Interviewer: Which surface of the target does the binder cover?

Designer: A mostly helical face of an archaeal CBS domain-containing protein, where hydrophobic side chains lie among charged ones. Every structure and binding effect we discuss is computed, not measured.

Interviewer: The target sequence is: MKVDQVMTKDVFVVRPDDTVAGAVKKLAEYGISGAPVVDHEGRLVGIITEADILNALKVKYKRLQMVYPSLSLVSVSFVETFDNKEAVEAFNEISTSMVSELMTKDVVTIENGSELGQVIQLMMDKKVNRIPVMEDGELVGIVSRADVMKGLASSEIVLKV

The starting binder is: MNFFEYVLNSKEPEGKGKLMYLYFYILFLPLKMSGEYTEESKKDLIRRFKRAYSRREEKSEEFYQRLLSFLESQ

This is the structural model for those sequences.
């Protein structure tokens, strides 16, 4: 089974100078959790994921709490009942940042025509959940862990090992 | 722990809808700060949220219901 048989070919991309807020809206509204970052020359310069954004937010929030060591929130419910200035400040800073500030720059890629087993191995070895698919220097698709699982579920795979 | 902290510290796997919390807040905060967060705009916002969530390839019904309950309380 080849990567192009399971990959998403209509790839939604973002720009490095997009805001994180803009990227979140696109990801949410298209129902995806990550996208390649492509510059004005069409070059793949990064990948931005839900995990990248949430981690950046978490790190910023923790840093603000260290500067203000007494956090007066007493609520333990799933409903925010008090102003949390640190949370709002962290959110505003991250959401107005550029994608280039949060994205993964060391992008793991694979060539079109690769075997699905190579995709799986690369995901495990590099600990990534989605891999841009390249052909002759051009972005031609993206393969996610979900794409791999759907491909395996829809076919009878016989391992010759 | 407030809901913001719950989302950040939740053990939910990546791709289960934590992004949907950020999406809500991006739409919500401008309306709230401008005084344009009304029952009508809230209904529209929740409608957009539900539509966006329905398109997700990876879902968690438990997280979705918790998040939806939170949004409706705002």
């Amino acid at each position: 089974m080849k990567v192009d048989q399971v990959m998403t070919k209509d790839v939604f991309v973002v720009r490095p100078d997009d805001t994180v807020a803009g990227a979140v809206k696109k990801l949410a509204e298209y129902g995806i959790s990550g996208a390649p970052v492509v510059d004005h020359e069409g070059r793949l310069v990064g990948i931005i994921t839900e995990a990248d954004i949430l981690n950046a937010l978490k790190v910023k929030y923790k840093r603000l709490q260290m500067v203000y060591p007494s956090l007066s929130l007493v609520s333990v419910s799933f409903v925010e009942t008090f102003d949390n200035k640190e949370a709002v400040e962290a959110f505003n800073e991250i959401s107005t940042s550029m994608v280039s500030e949060l994205m993964t720059k060391d992008v793991v890629t694979i060539e079109n025509g690769s075997e699905l087993g190579q995709v799986i191995q690369l995901m495990m070895d590099k600990k990534v959940n989605r891999i841009p698919v390249m052909e002759d220097g051009e972005l031609v698709g993206i393969v996610s862990r979900a794409d791999v699982m759907k491909g395996l579920a829809s076919s009878e795979i016989v391992l010759k090992v | 722990m407030n809901f913001f902290e719950y989302v950040l510290n939740s053990k939910e796997p990546e791709g289960k809808g934590k992004l949907m919390y950020l999406y809500f807040y991006i739409l919500f905060l401008p309306l709230k700060m401008s005084g344009e967060y009304t029952e009508e705009s809230k209904k529209d916002l929740i409608r957009r949220f539900k539509r966006a969530y329905s398109r997700r390839e990876e879902k968690s019904e438990e997280f979705y219901q918790r998040l939806l309950s939170f949004l409706e309380s705002q």

How do they meet?

Designer: The binder's first helix lies against target Leu57 and Tyr61. Its second runs over target Val24, Ala28, Leu54 and Phe91, while binder Arg48 and Arg56 form salt bridges with target Glu29 and Glu50, respectively. Each design swaps residues in the incumbent, the best binder so far, and is compared with it.

Interviewer: What does M33R/F49L do?

Designer: It is predicted to stabilize the complex and becomes the incumbent. Binder Met33 had no steady contact, whereas Arg33 grazes target Val88 and Asn92; position 49 stays off the target. Binder Glu5 gains a hydrogen bond to target Gln65, but binder Glu14 loses its polar contacts, so the cause is unclear.

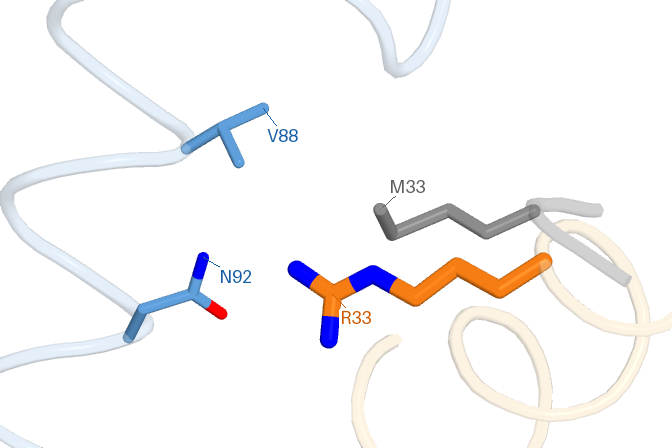
M33R near target Val88 and Asn92, with the old side chain gray, the new one orange and target residues blue. Each close-up shows one of several predicted models, with close polar atoms joined by dashes; the text counts only contacts that most of the models share.

Interviewer: And F4H/F28R/E57D?

Designer: That is predicted to be strongly deleterious, with no reliable placement of the binder. Its Phe4 had rested on target Leu57, Tyr61 and Ala87, and its Phe28 on target Phe82. Polar replacements may suit those hydrophobic patches poorly, though the shortened acid at 57 could contribute.

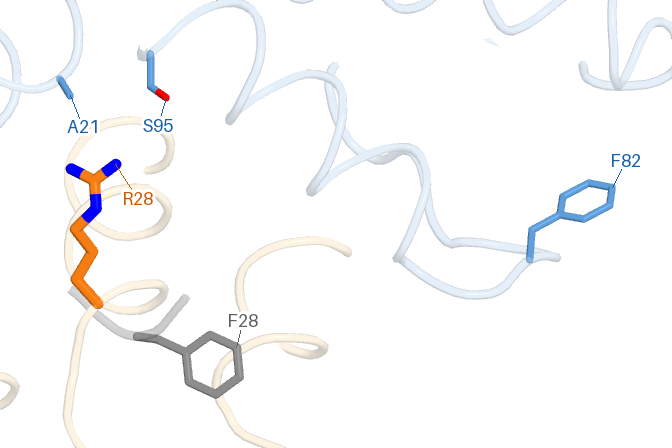
F28R with target Ala21, Phe82 and Ser95.

Interviewer: What about R33K/Y37F?

Designer: The pair is predicted to be harmful. Lysine keeps the charge but loses arginine's light touch on target Val88 and Asn92, and binder position 37 makes no steady contact either way. Such small differences explain little.

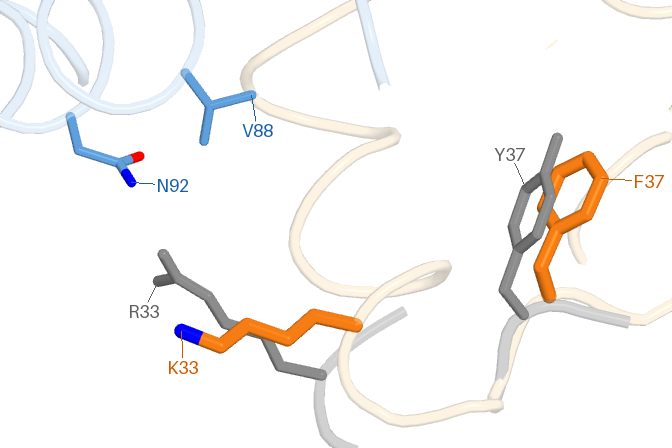
R33K/Y37F with target Val88 and Asn92.

Interviewer: How does E5S/Y6F/E58D fare?

Designer: It is predicted to destabilize the complex greatly. Binder Glu5 hydrogen-bonded to target Tyr61 and Gln65; serine, perhaps too short, holds neither, and the binder shifts. The other swapped positions have no steady target contact before or after.

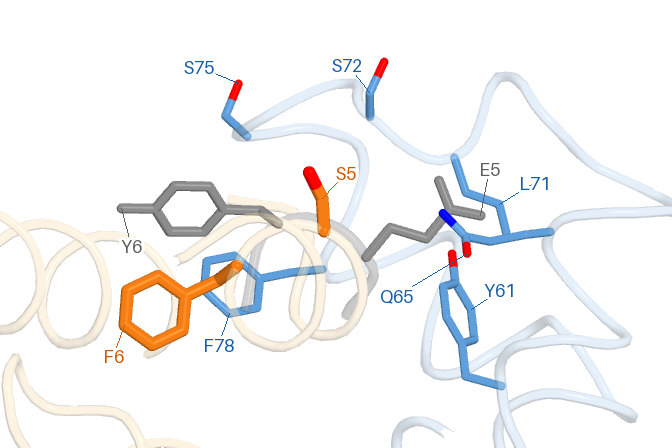
E5S/Y6F with target residues including Tyr61 and Gln65.

Interviewer: And L19Y/L29F/R48K?

Designer: Those swaps are predicted to be very harmful. Binder Leu19 nestled against target Val24, Leu27, Ala28 and Glu50. Tyrosine, possibly too bulky, loses Val24 and Leu27 as the pose moves. Binder Phe29 gains packing on target Asn84 and Val88, but binder Lys48 drops the salt bridge to target Glu29.

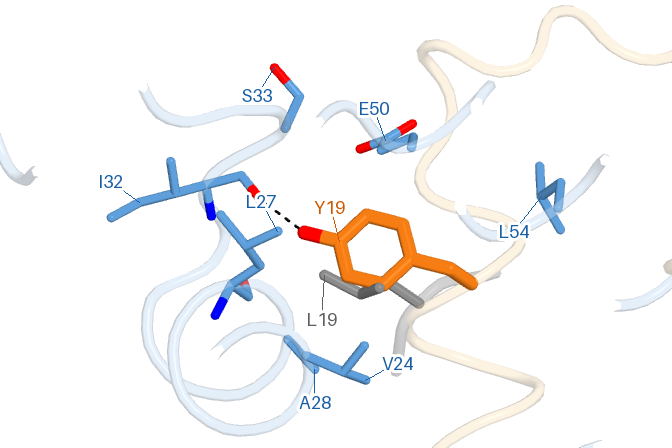
L19Y with target residues including Val24, Leu27, Ala28 and Glu50.

Interviewer: What happens with E5R/L8F?

Designer: The complex is predicted to be greatly destabilized. Binder Phe8 keeps leucine's partners, target Leu57, Lys58 and Tyr61. Binder Arg5, however, gives up the hydrogen bonds to target Tyr61 and Gln65 and merely brushes target Ser75. With the pose shifting, I suspect the charge reversal more.

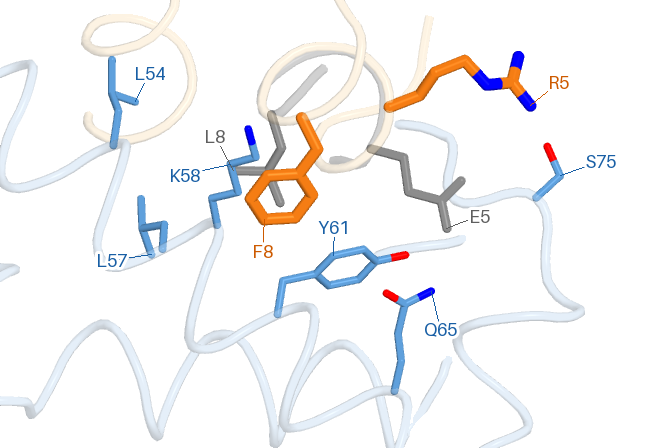
E5R/L8F with target residues including Leu57, Lys58, Tyr61 and Gln65.

Interviewer: And K18G/R56T?

Designer: It is predicted to be neutral, so the incumbent stays. Binder Gly18 loses packing on target Leu54 but keeps the hydrogen bond to target Glu50, which uses the binder's backbone. Binder Thr56 loses the Glu50 salt bridge. New contacts in the shifted pose, including binder Pro13 on Leu54, may compensate.

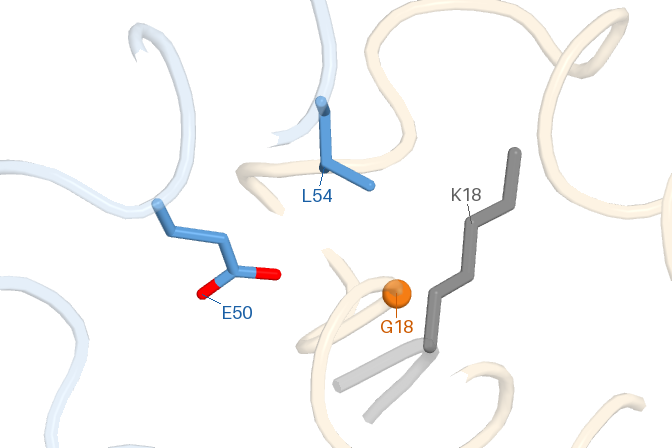
K18G with target Glu50 and Leu54.

Interviewer: What of R33Q/A52E?

Designer: That design is predicted to be highly deleterious. Binder Gln33 skims the target much as arginine did. Binder Ala52 sat close to target Ala28 and Glu29, while glutamate makes no steady contact. A larger, negative side chain may be unwelcome beside that target acid.

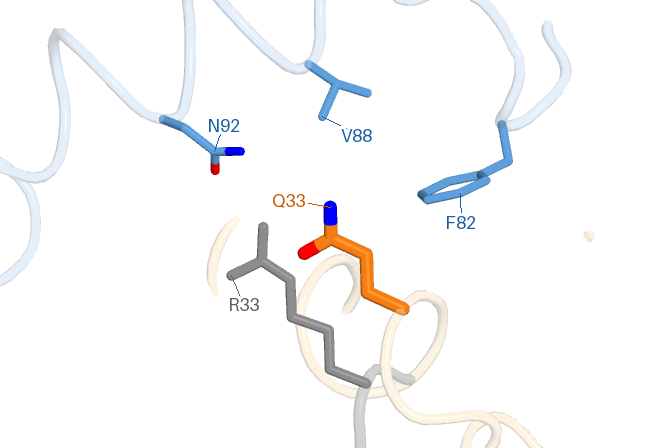
R33Q with target Phe82, Val88 and Asn92.

Interviewer: How about L8N/F70Y?

Designer: It is predicted to destabilize the complex severely. Binder Asn8 retains target Lys58 but loses Leu57 and Tyr61, plausibly because a small amide covers hydrophobic surface poorly. Binder Tyr70 keeps target Phe82 and trades target Glu80 for Val79.

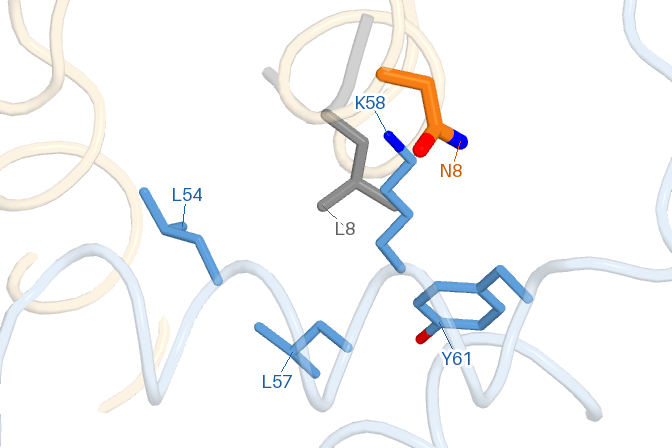
L8N with target Leu54, Leu57, Lys58 and Tyr61.

Interviewer: And K18N/R33L?

Designer: Together they are predicted to be very harmful. Binder Asn18 still meets target Leu54 but lacks the backbone bond to target Glu50, and binder Leu33 has no steady contact. The pose moves, breaking binder Arg48's bridge to target Glu29, so the damage may be indirect.

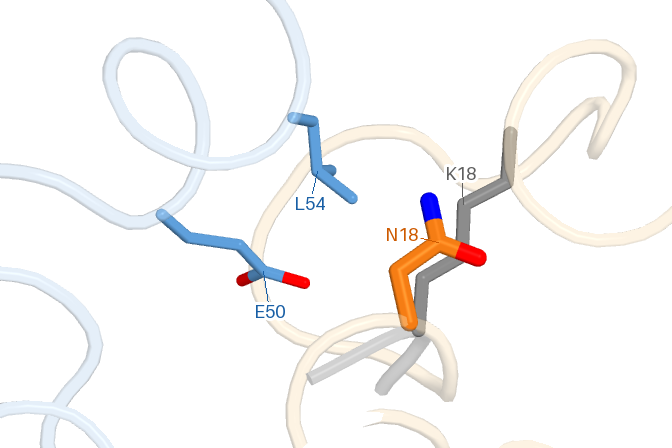
K18N with target Glu50 and Leu54.

Interviewer: What does R33E/A52L do?

Designer: This pair is predicted to be deleterious. Binder Glu33 remains at the fringe, while binder Leu52 loses alanine's slight contact with target Ala28 and Glu29. Leucine is uncharged, so size may matter at 52, although neither swap is isolated.

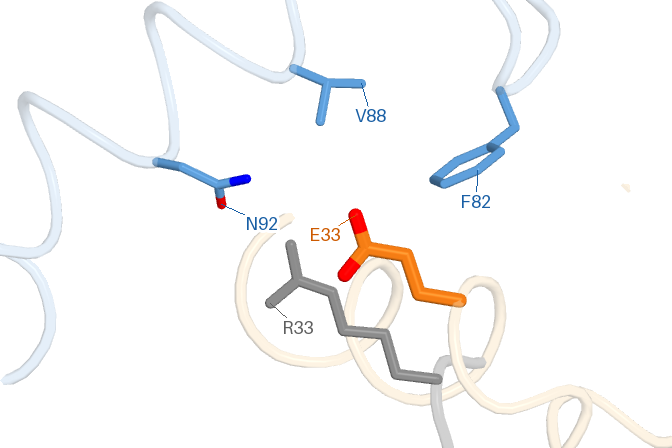
R33E with target Phe82, Val88 and Asn92.

Interviewer: And F4S/Y25I/Q74K?

Designer: It is predicted to destabilize the complex. Binder Ser4 loses the ring's packing on target Leu57, Tyr61 and Ala87, and neighboring Glu5 loses its hydrogen bonds, suggesting that the ring seats this helix. Binder Ile25 keeps target Phe82 and Phe91, but binder Lys74 lets go of target Thr81 and Phe82.

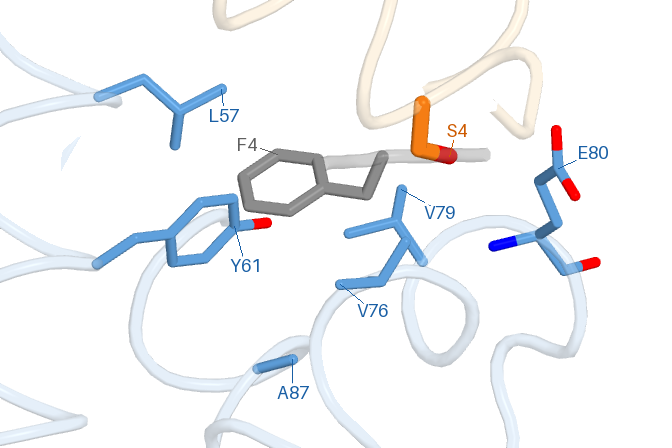
F4S with target residues including Leu57, Tyr61 and Ala87.

Interviewer: What about Y23N/R48A/F70M?

Designer: The set is predicted to be strongly deleterious. Binder Tyr23 lay across target Lys25, Ala28 and Glu29, hydrogen-bonding to Glu29; asparagine meets target Phe91 instead, in a shifted pose. Binder Ala48 cannot bridge to Glu29, so that acid loses both partners, a plausible cause. Binder Met70 keeps target Phe82 but not Glu80.

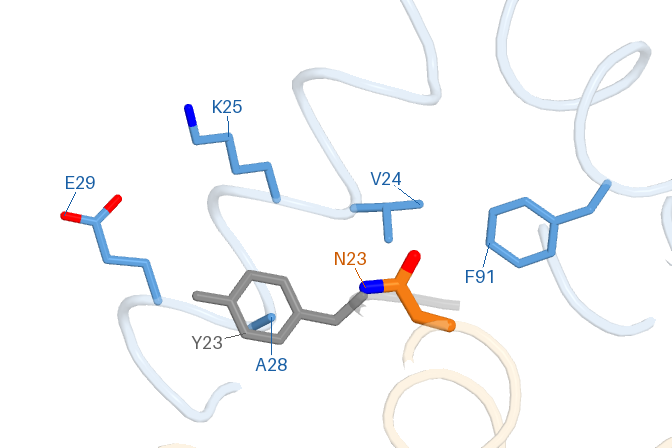
Y23N with target residues including Lys25, Ala28, Glu29 and Phe91.

Interviewer: And E5D/I26L/L27Q?

Designer: It is predicted to be beneficial and takes over as the incumbent. Binder Asp5 keeps the hydrogen bond to target Tyr61, though not to Gln65. Binder Leu26 keeps target Phe91 and exchanges target Ala21, Val24 and Lys25 for Ala87 and Val88. Binder Gln27 has no steady contact, where leucine barely had any. Binder Leu19 gains target Ile53 and Leu54 while losing Leu27. Better hydrophobic fit may be responsible, but no single swap can take the credit.

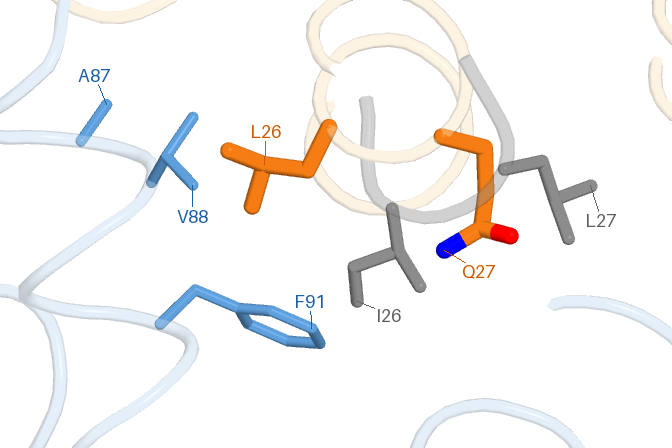
I26L/L27Q with target Ala87, Val88 and Phe91, the old binder laid onto the new pose.

Interviewer: How does L19M/A52S/E57D fare?

Designer: It is predicted to be very harmful, and no trustworthy pose emerges. In the incumbent, binder Leu19 fits against target Val24, Glu50, Ile53 and Leu54, binder Ala52 touches target Glu29, and binder Glu57 bridges to target Lys150. Both designs containing E57D lack a reliable pose, which is suggestive rather than conclusive.

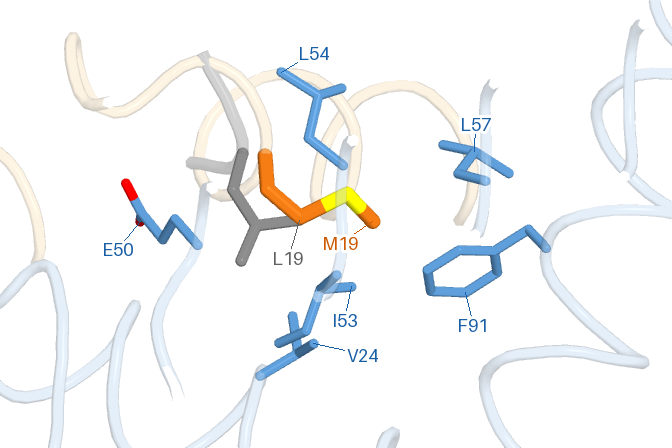
L19M with target residues including Val24, Glu50, Ile53 and Leu54.

Interviewer: And L8F/R33E/R66L?

Designer: That is predicted to be harmless, with no clear gain, and the incumbent stays. Binder Phe8 adds target Leu54 and Leu57 to leucine's Lys58 and Tyr61. Binder Glu33 forfeits the salt bridge that arginine now makes with target Asp83, and position 66 stays off the target. Gain and loss may cancel.

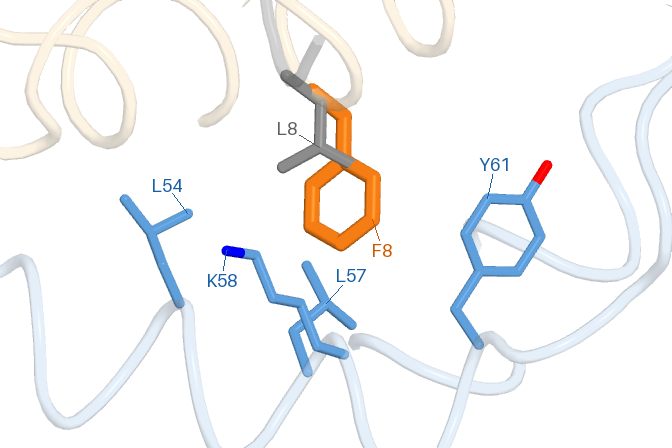
L8F with target Leu54, Leu57, Lys58 and Tyr61.

Interviewer: What about Y6P/F24A/F70R?

Designer: The complex is predicted to be severely destabilized. Binder Ala24 loses the ring's packing on target Glu29, and binder Arg70 leaves target Glu80, only brushing Phe82. Position 6 has no steady contact, but proline can distort a helix, perhaps explaining why binder Phe4 and Asp5 lose their hold on target Tyr61 as the pose shifts.

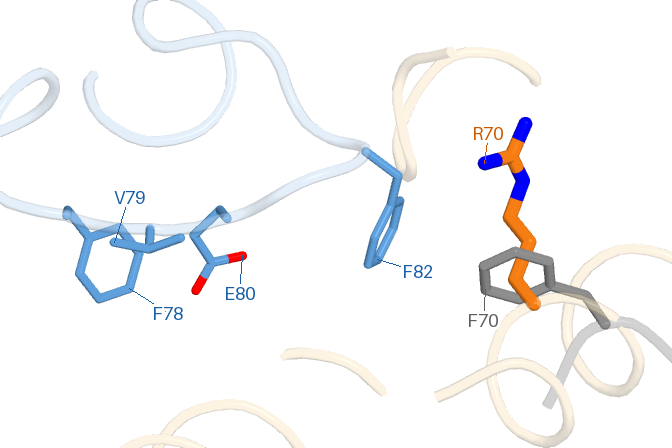
F70R with target Phe78, Val79, Glu80 and Phe82.

Interviewer: Which design is best overall?

Designer: The one carrying M33R/F49L and E5D/I26L/L27Q. It is predicted to stabilize the complex greatly relative to the start, with a confidently modelled interface. Its sequence is: MNFFDYVLNSKEPEGKGKLMYLYFYLQFLPLKRSGEYTEESKKDLIRRLKRAYSRREEKSEEFYQRLLSFLESQ

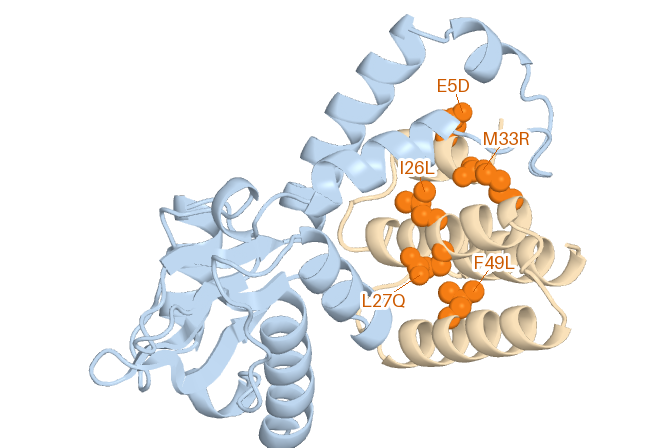
The final complex, with the target pale blue, the binder pale orange and side chains that differ from the start as orange spheres.

Interviewer: What does this target want from a binder?

Designer: Since the swaps came in groups, each preference is an inference. Around target Leu57 and Tyr61, the predictions favor phenylalanine at binder position 4, an acid at 5 for hydrogen bonding, and leucine or phenylalanine at 8. They favor leucine at binder 19 against target Val24, Ile53 and Leu54, and at binder 26 against target Ala87, Val88 and Phe91. Target Glu29 appears best served by binder Tyr23 and Arg48, with a small alanine at 52, and target Lys150 by binder Glu57. The binder's Arg33 and Arg56 salt bridges look more negotiable.

The predictions disfavor polar replacements on the hydrophobic patches, larger residues at binder 19 or 52, a shorter acid at 57, proline in the first helix, and leaving target Glu29 without its partners.